# Reading the interface between a minibinder and a Haladaptatus PIN domain

The target is a PIN domain nuclease from an unclassified Haladaptatus, and the sequence used here may be just one domain of the protein. The binder is a helical miniprotein of 71 residues.

Target sequence: MTVYVDTVYVETDFLLAITTDSDWHQLSVEEVLETYEVETSAFSYLELILAHAQHDFDCLSLVTNLLELVPVQDEQEKQAILKTVIYYERGMTPLDAFHAATADAREMDMLSPM

Starting binder: QSPKDERRFQESKSKAKDYIEFLKKAPPEERELIEKNIGISLFLMKKYASPGQLKEVEELRKEAERVAAAQ

A model of the two together, with the target as the first chain:
């Protein structure tokens, strides 16, 4: 019987379980999603992007679709991750892309390293 | 079933159908990503489905399996 579901924080391994197995019904992931509302942070998505960086995937479609299922509640963090994928696909390294995207999402200038 | 849930159900269904069509024509290197997006969209359909809509989710899941097996 479902009364009210708690919200739990999930880490990168939850995102990886969804994205690295071609079986569409993974019982442990499905049981968590049926039991809880889940959320995560931009860091988990950055680690996901890093894990997939060796493949020429359409990362934007995957990340966009996955964010609906496992949201990042902070809108600035969410926009930073979406922009990270865009910058990465344009040829930036994932870490440089994340820094640039984070500054852009916060409407800040980046100070170049000395 | 709220109107927000119905809208999200229909959006997820549309995505799943689009990805299934993409899978039919996908080159081999794209197939895994498309299949993952199908799986995510089916999870979202199920999340927003009313009890009467659960059979639609299962029907699309079976269609996706048939298309994937035809590869």
């Amino acid at each position: 019987m479902t009364v009210y579901v708690d919200t739990v924080y999930v880490e990168t391994d939850f995102l990886l379980a969804i994205t690295t197995d071609s079986d569409w019904h993974q019982l442990s992931v499905e049981e968590v999603l049926e039991t809880y509302e889940v959320e995560t942070s931009a860091f988990s998505y950055l680690e996901l992007i890093l894990a997939h960086a060796q493949h020429d995937f359409d990362c934007l479609s995957l990340v966009t679709n996955l964010l609906e299922l496992v949201p990042v509640q902070d809108e600035q963090e969410k926009q930073a991750i979406l922009k990270t994928v865009i910058y990465y696909e344009r040829g930036m390294t994932p870490l440089d892309a994340f820094h640039a995207a984070t500054a852009d999402a916060r409407e800040m200038d980046m100070l170049s390293p000395m | 079933q709220s109107p927000k849930d119905e809208r999200r159900f229909q959006e997820s269904k549309s995505k799943a159908k689009d990805y299934i069509e993409f899978l039919k024509k996908a080159p081999p290197e794209e197939r895994e990503l498309i299949e993952k997006n199908i799986g995510i969209s089916l999870f979202l359909m199920k999340k927003y489905a009313s009890p009467g809509q659960l059979k639609e989710v299962e029907e699309l899941r079976k269609e996706a399996e048939r298309v994937a097996a035809a590869q």

The site is mostly helical. It includes the target's nonpolar I18, L33, L62, L66 and L69, its polar N65, its acidic E30, E34, E37 and E68, and a loop carrying W24. The binder lays its second helix across this surface, while its third helix reaches the tryptophan.

Each design is compared with the parent, meaning the best design so far. All structures and binding effects are computed predictions, so they may be mistaken.

## L44->M

Binder L44, in the second helix, rests against target E68 and L69. With methionine in its place, the modelled interface deteriorates, and the binder can no longer be placed reliably. A flexible, unbranched chain may fill this spot less snugly than leucine.

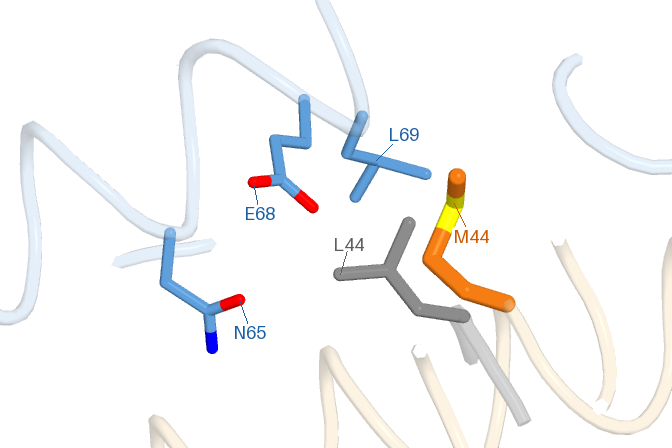
L44->M near target N65, E68 and L69, with the old side chain in gray, the new one in orange and target residues in blue. These views use one predicted model apiece and draw its polar contacts as dashes; some don't hold up in repeat predictions, and the text doesn't count them.

## E35->L and I40->L

Both substitutions fall in the second helix. Binder E35 leans on target W24 and makes a backbone hydrogen bond with it, while I40 nestles among target I18, N65, L66 and L69.

Together they make the modelled interface deteriorate, leaving the binding pose uncertain. The different branching of leucine could matter at position 40, but the effects of the two substitutions cannot be separated.

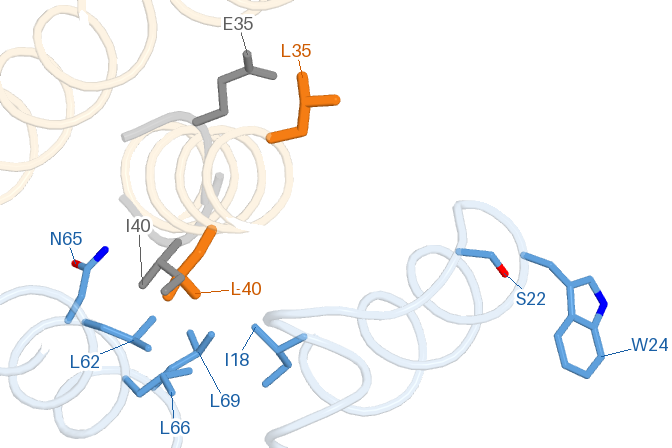
E35->L and I40->L with target I18, W24, L62, N65, L66 and L69.

## K46->R

Further along that helix, binder K46 forms salt bridges with target E30 and E34. Arginine leaves the modelled interface about as good as before, and the parent stays. R46 only grazes E34, so those particular bridges may be dispensable as long as the positive charge remains.

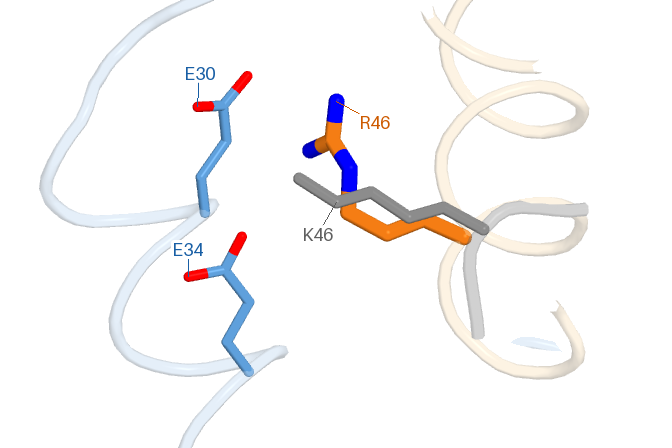
K46->R beside target E30 and E34.

## E35->K

This design reverses the charge of binder E35, the residue lying against target W24. The modelled interface improves, and K35 is carried forward.

Lysine keeps both the packing and the backbone hydrogen bond, and binder F43 now touches target V29. These contacts explain little by themselves. More likely, a positive charge suits a loop where the target carries D21 and D23.

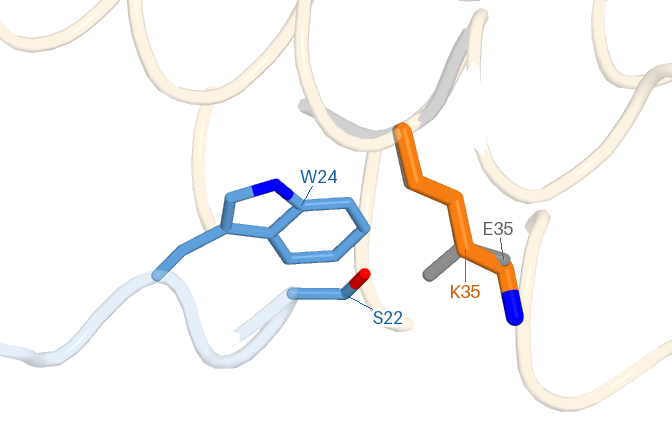
E35->K next to target S22 and W24.

## A64->N and A68->Q

In the binder's third helix, A64 sits against target W24 and A68 just brushes it. When both become amides, the modelled interface deteriorates.

Neither new side chain holds a lasting contact with the target, and binder F43 trades target V29 for W24. Larger polar groups may sit poorly beside the indole ring, though either substitution could be responsible.

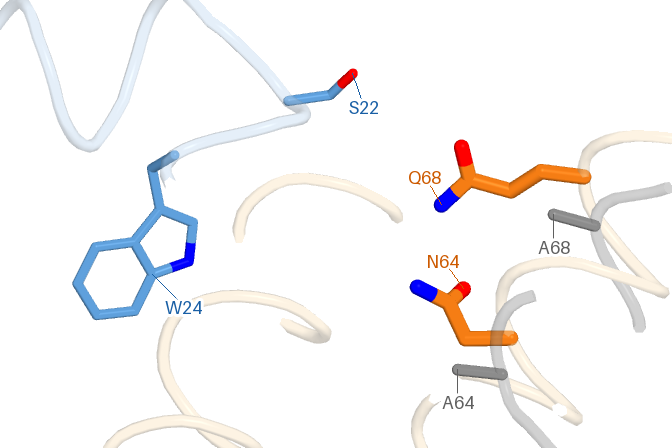
A64->N and A68->Q near target S22 and W24.

## Y19->W

Binder Y19, in the first helix, makes only glancing contact with target S61 and N65. The modelled interface is essentially unchanged by tryptophan, so tyrosine stays. The larger ring does lie against S61, but this peripheral contact seems to add little.

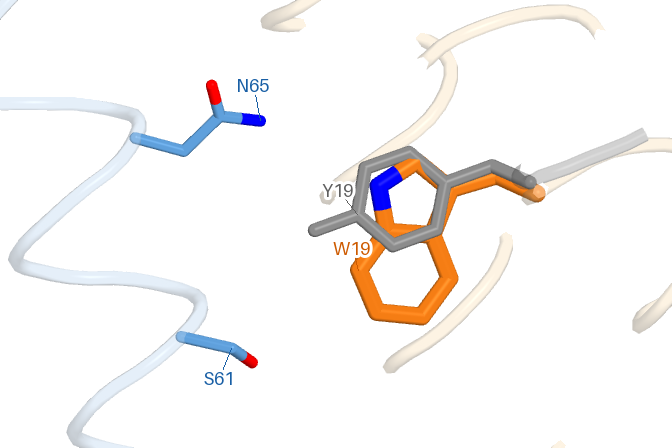
Y19->W alongside target S61 and N65.

## I40->F

Here an aromatic ring replaces binder I40, which is surrounded by target I18, N65, L66 and L69. The modelled interface deteriorates sharply, and no dependable pose emerges. The hollow between these residues is probably too tight for a rigid phenyl group.

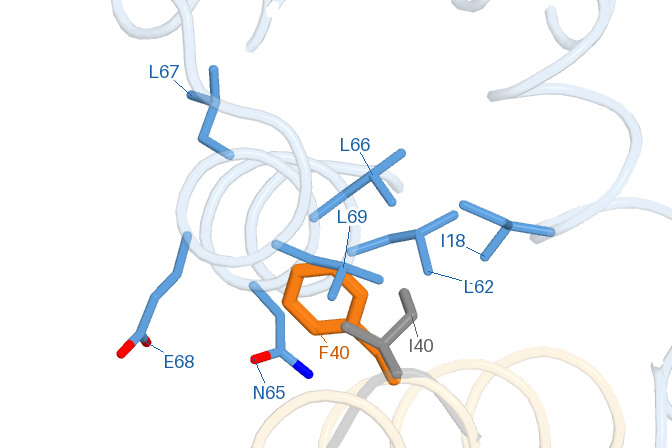
I40->F laid onto the parent's pose, among target I18, L62, N65, L66 and L69.

## L42->N

In the parent, binder L42 touches target W24 from the second helix. Swapping it for asparagine makes no real difference to the modelled interface, and leucine is kept. N42 has no steady partner on the target, which suggests that the leucine contact is a minor one.

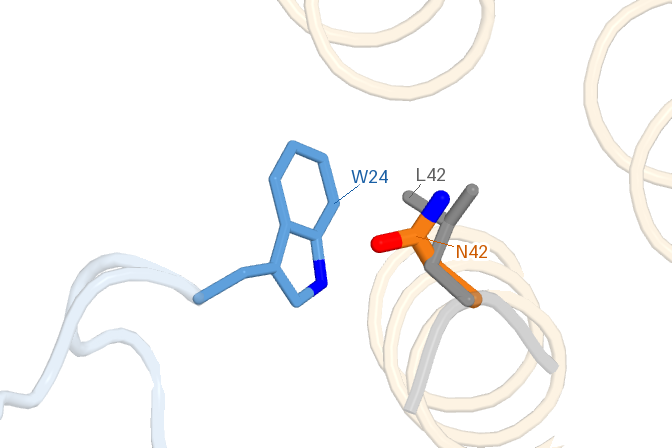
L42->N near target W24.

## L44->F

Binder L44, lying on target E68 and L69, becomes phenylalanine. A large deterioration of the modelled interface follows, with no trustworthy placement of the binder. Methionine and phenylalanine are both hydrophobic, so this position appears to need leucine's compact, branched shape as well as its nonpolar character.

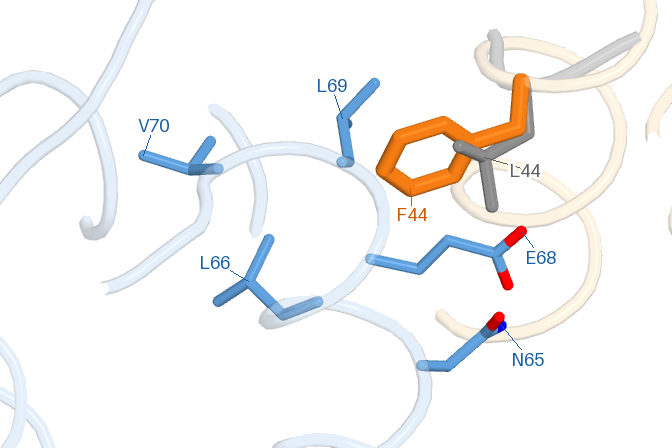
L44->F laid onto the parent's pose, with target N65, L66, E68, L69 and V70.

## I40->E

This substitution puts a carboxylate in place of binder I40, amid target I18, N65, L66 and L69. The modelled interface deteriorates severely, and the pose becomes uncertain. Burying a charge among mostly nonpolar groups is costly, especially on an acidic target. Taken with the other variants, this suggests that position 40 depends on both shape and hydrophobicity.

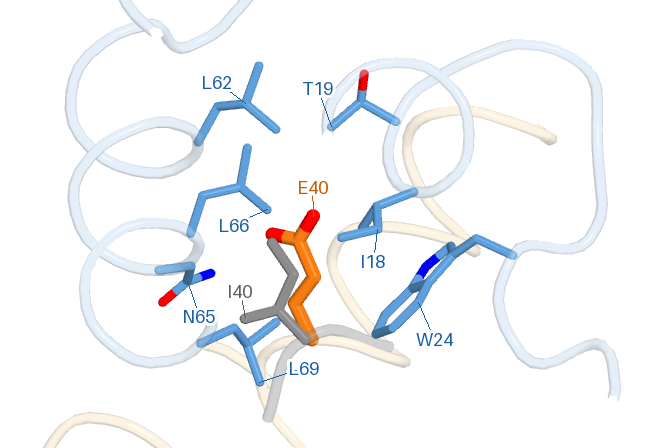
I40->E among target I18, T19, L62, N65, L66 and L69.

## S41->L and F43->Y

In the middle of the second helix, binder S41 hydrogen bonds to target N65, and F43 lies across target V29, E30, L33 and L69. With both substitutions, the modelled interface improves greatly, and this design becomes the parent.

Y43 keeps the ring's contacts and adds target I18, which binder I40 lets go. L41 scarcely reaches target N65. Elsewhere, binder Y48 gains a hydrogen bond to target E68, while binder K15 loses its salt bridge to that residue and binder N37 loses its backbone hydrogen bond with N65.

Leucine favors a helix more than serine does, and tyrosine may seat the ring better. Either or both could account for the gain.

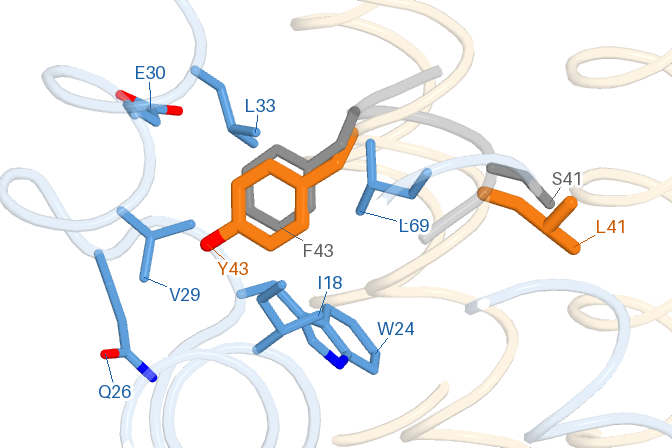
S41->L and F43->Y with target I18, Q26, V29, E30, L33 and L69.

## K35->W and K36->N

Binder K35 touches target D21 and W24, with a backbone hydrogen bond to the latter. Its neighbor K36 lies on target T19 and hydrogen bonds to target H52. Replacing both makes the modelled interface deteriorate.

W35 still meets W24 and bonds to the backbone of target S22, while N36 rests on T19 and bonds to its backbone. Binder E65 loses contact with W24. Removing positive charge near an acidic loop plausibly outweighs the new bonds, although neither substitution can be singled out.

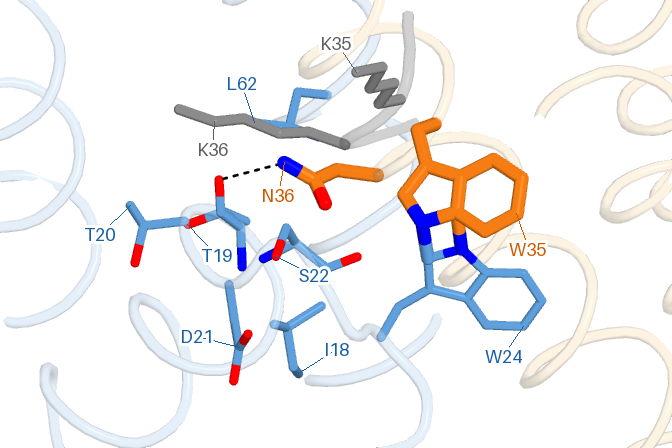
K35->W and K36->N near target T19, T20, D21, S22 and W24.

## E56->Q

Binder E56 sits in the third helix and has no lasting contact with the target. The modelled interface holds level with glutamine, and the parent is retained. Q56 makes no steady contact either, so its charge is probably too remote to matter.

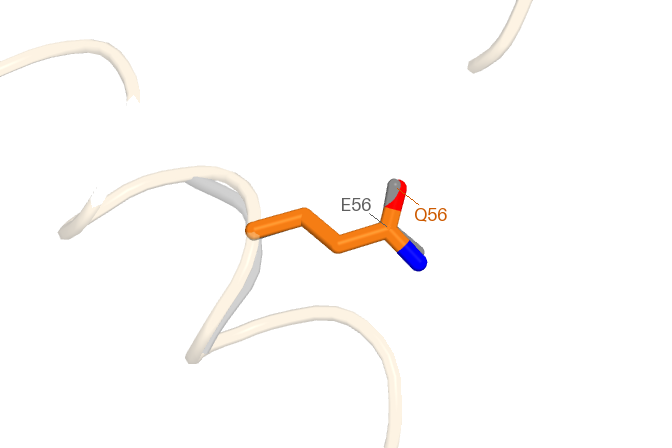
E56->Q, with no target residue close enough to be drawn.

## L33->I

Near the start of the second helix, binder L33 covers target F57, D58 and L62. Isoleucine gives a comparable modelled interface and is not adopted.

I33 keeps D58 and L62 but misses F57. Binder L42 and R61 pick up target W24, while binder Y48 loses its hydrogen bond to target E68. This end of the interface seems to accept either branching pattern.

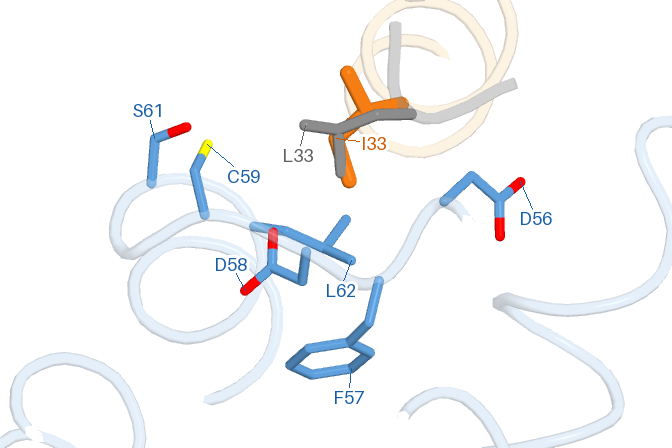
L33->I against target F57, D58, C59 and L62.

## G39->I

Binder G39, within the second helix, hardly reaches target W24. Give it an isoleucine side chain and the modelled interface improves, making this design the new parent.

I39 presses against the tryptophan. Binder I40 regains target I18, L41 settles onto target N65, and Y43 hydrogen bonds to target Q26. In exchange, binder K35 loses its backbone bond with W24, K36 its bond to target H52, and K46 its salt bridge to target E30.

The likely benefit is nonpolar packing where glycine left a gap. Removing a glycine may also steady the helix.

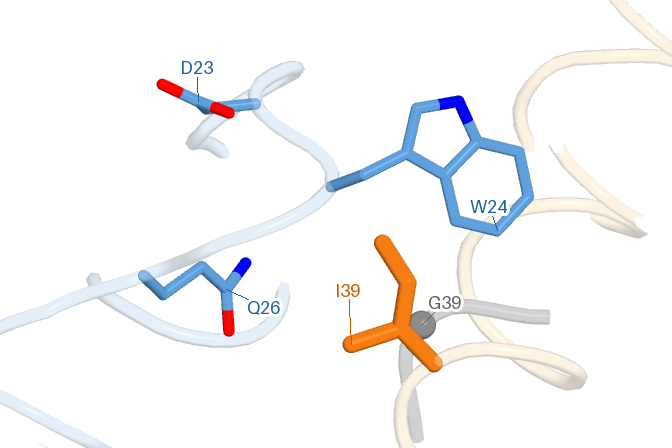
G39->I beside target D23, W24 and Q26.

## N37->R

From the second helix, binder N37 hydrogen bonds to target S61 and N65 and lies against target L62. Arginine causes the modelled interface to deteriorate drastically.

R37 still touches L62, but now rests on target D58 and bonds to its backbone, abandoning S61 and N65. Binder L33 loses L62, and I40 loses both L62 and target L69. New contacts at the margins apparently cannot compensate. The long side chain probably unseats the central packing, so added positive charge helps only where it fits.

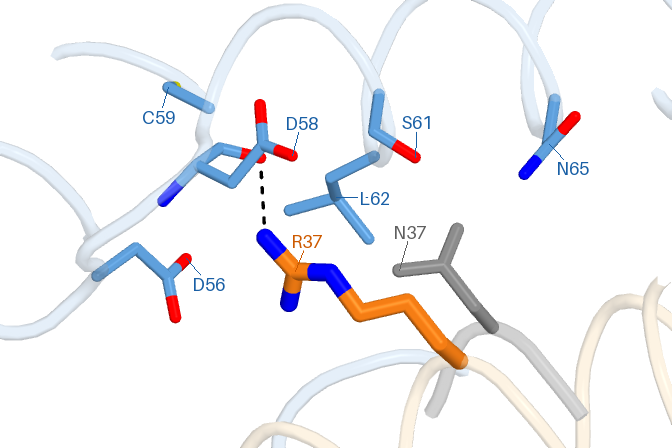
N37->R with target D58, S61, L62 and N65.

## Y19->N

In the current parent, Y19 of the binder's first helix hydrogen bonds to target S61. With asparagine the modelled interface is neither better nor worse, so tyrosine remains. N19 has no lasting target contact. Since larger and smaller side chains both make little difference, this position probably contributes little.

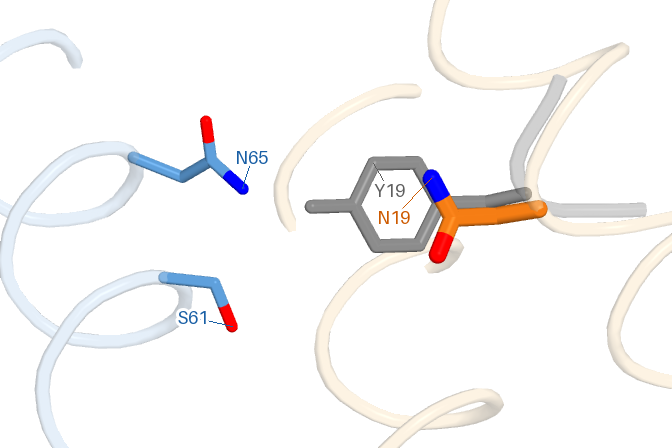
Y19->N near target S61 and N65.

## What the predictions favor

The best design carries E35->K, G39->I, S41->L and F43->Y. Its modelled interface is confidently placed and greatly improved over the starting one.

Final binder: QSPKDERRFQESKSKAKDYIEFLKKAPPEERELIKKNIIILLYLMKKYASPGQLKEVEELRKEAERVAAAQ

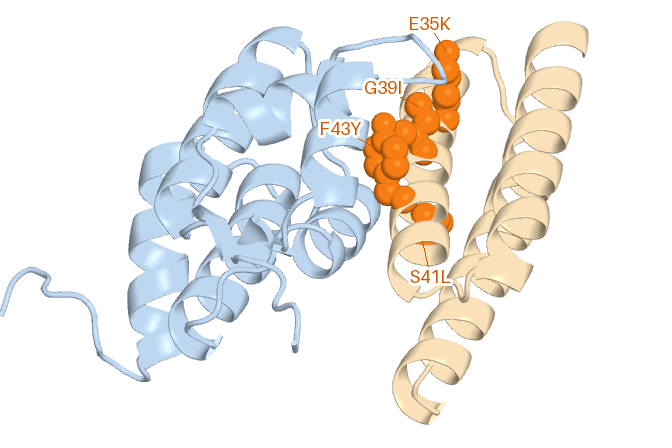
The whole final complex, with the target in pale blue, the binder in pale orange and side chains that differ from the start as orange spheres.

The predictions favor a second helix anchored by compact, branched hydrophobic residues. Binder I40 fits among target I18, L62, L66 and L69, and binder L44 lies on target E68 and L69. Beside them, binder N37 supplies a short amide that bonds to target S61 and N65.

Target W24 appears to want nonpolar cover, provided by binder I38, I39 and the small A64. Binder Y43 spans target V29, E30, L33 and L69 while bonding to Q26. It is favored together with L41, as their separate contributions are unknown.

Around this center, positive charge seems to suit the acidic surface, with binder K35 near the tryptophan loop and K46 and K47 facing target E34 and E37. Binder positions 19, 33, 42, 46 and 56 tolerate the substitutions tried.

The predictions argue most strongly against aromatic rings at binder positions 40 and 44, a buried charge at 40 and arginine at 37. Methionine at 44 is also best avoided, as are amides at both 64 and 68 and the paired loss of the lysines at 35 and 36.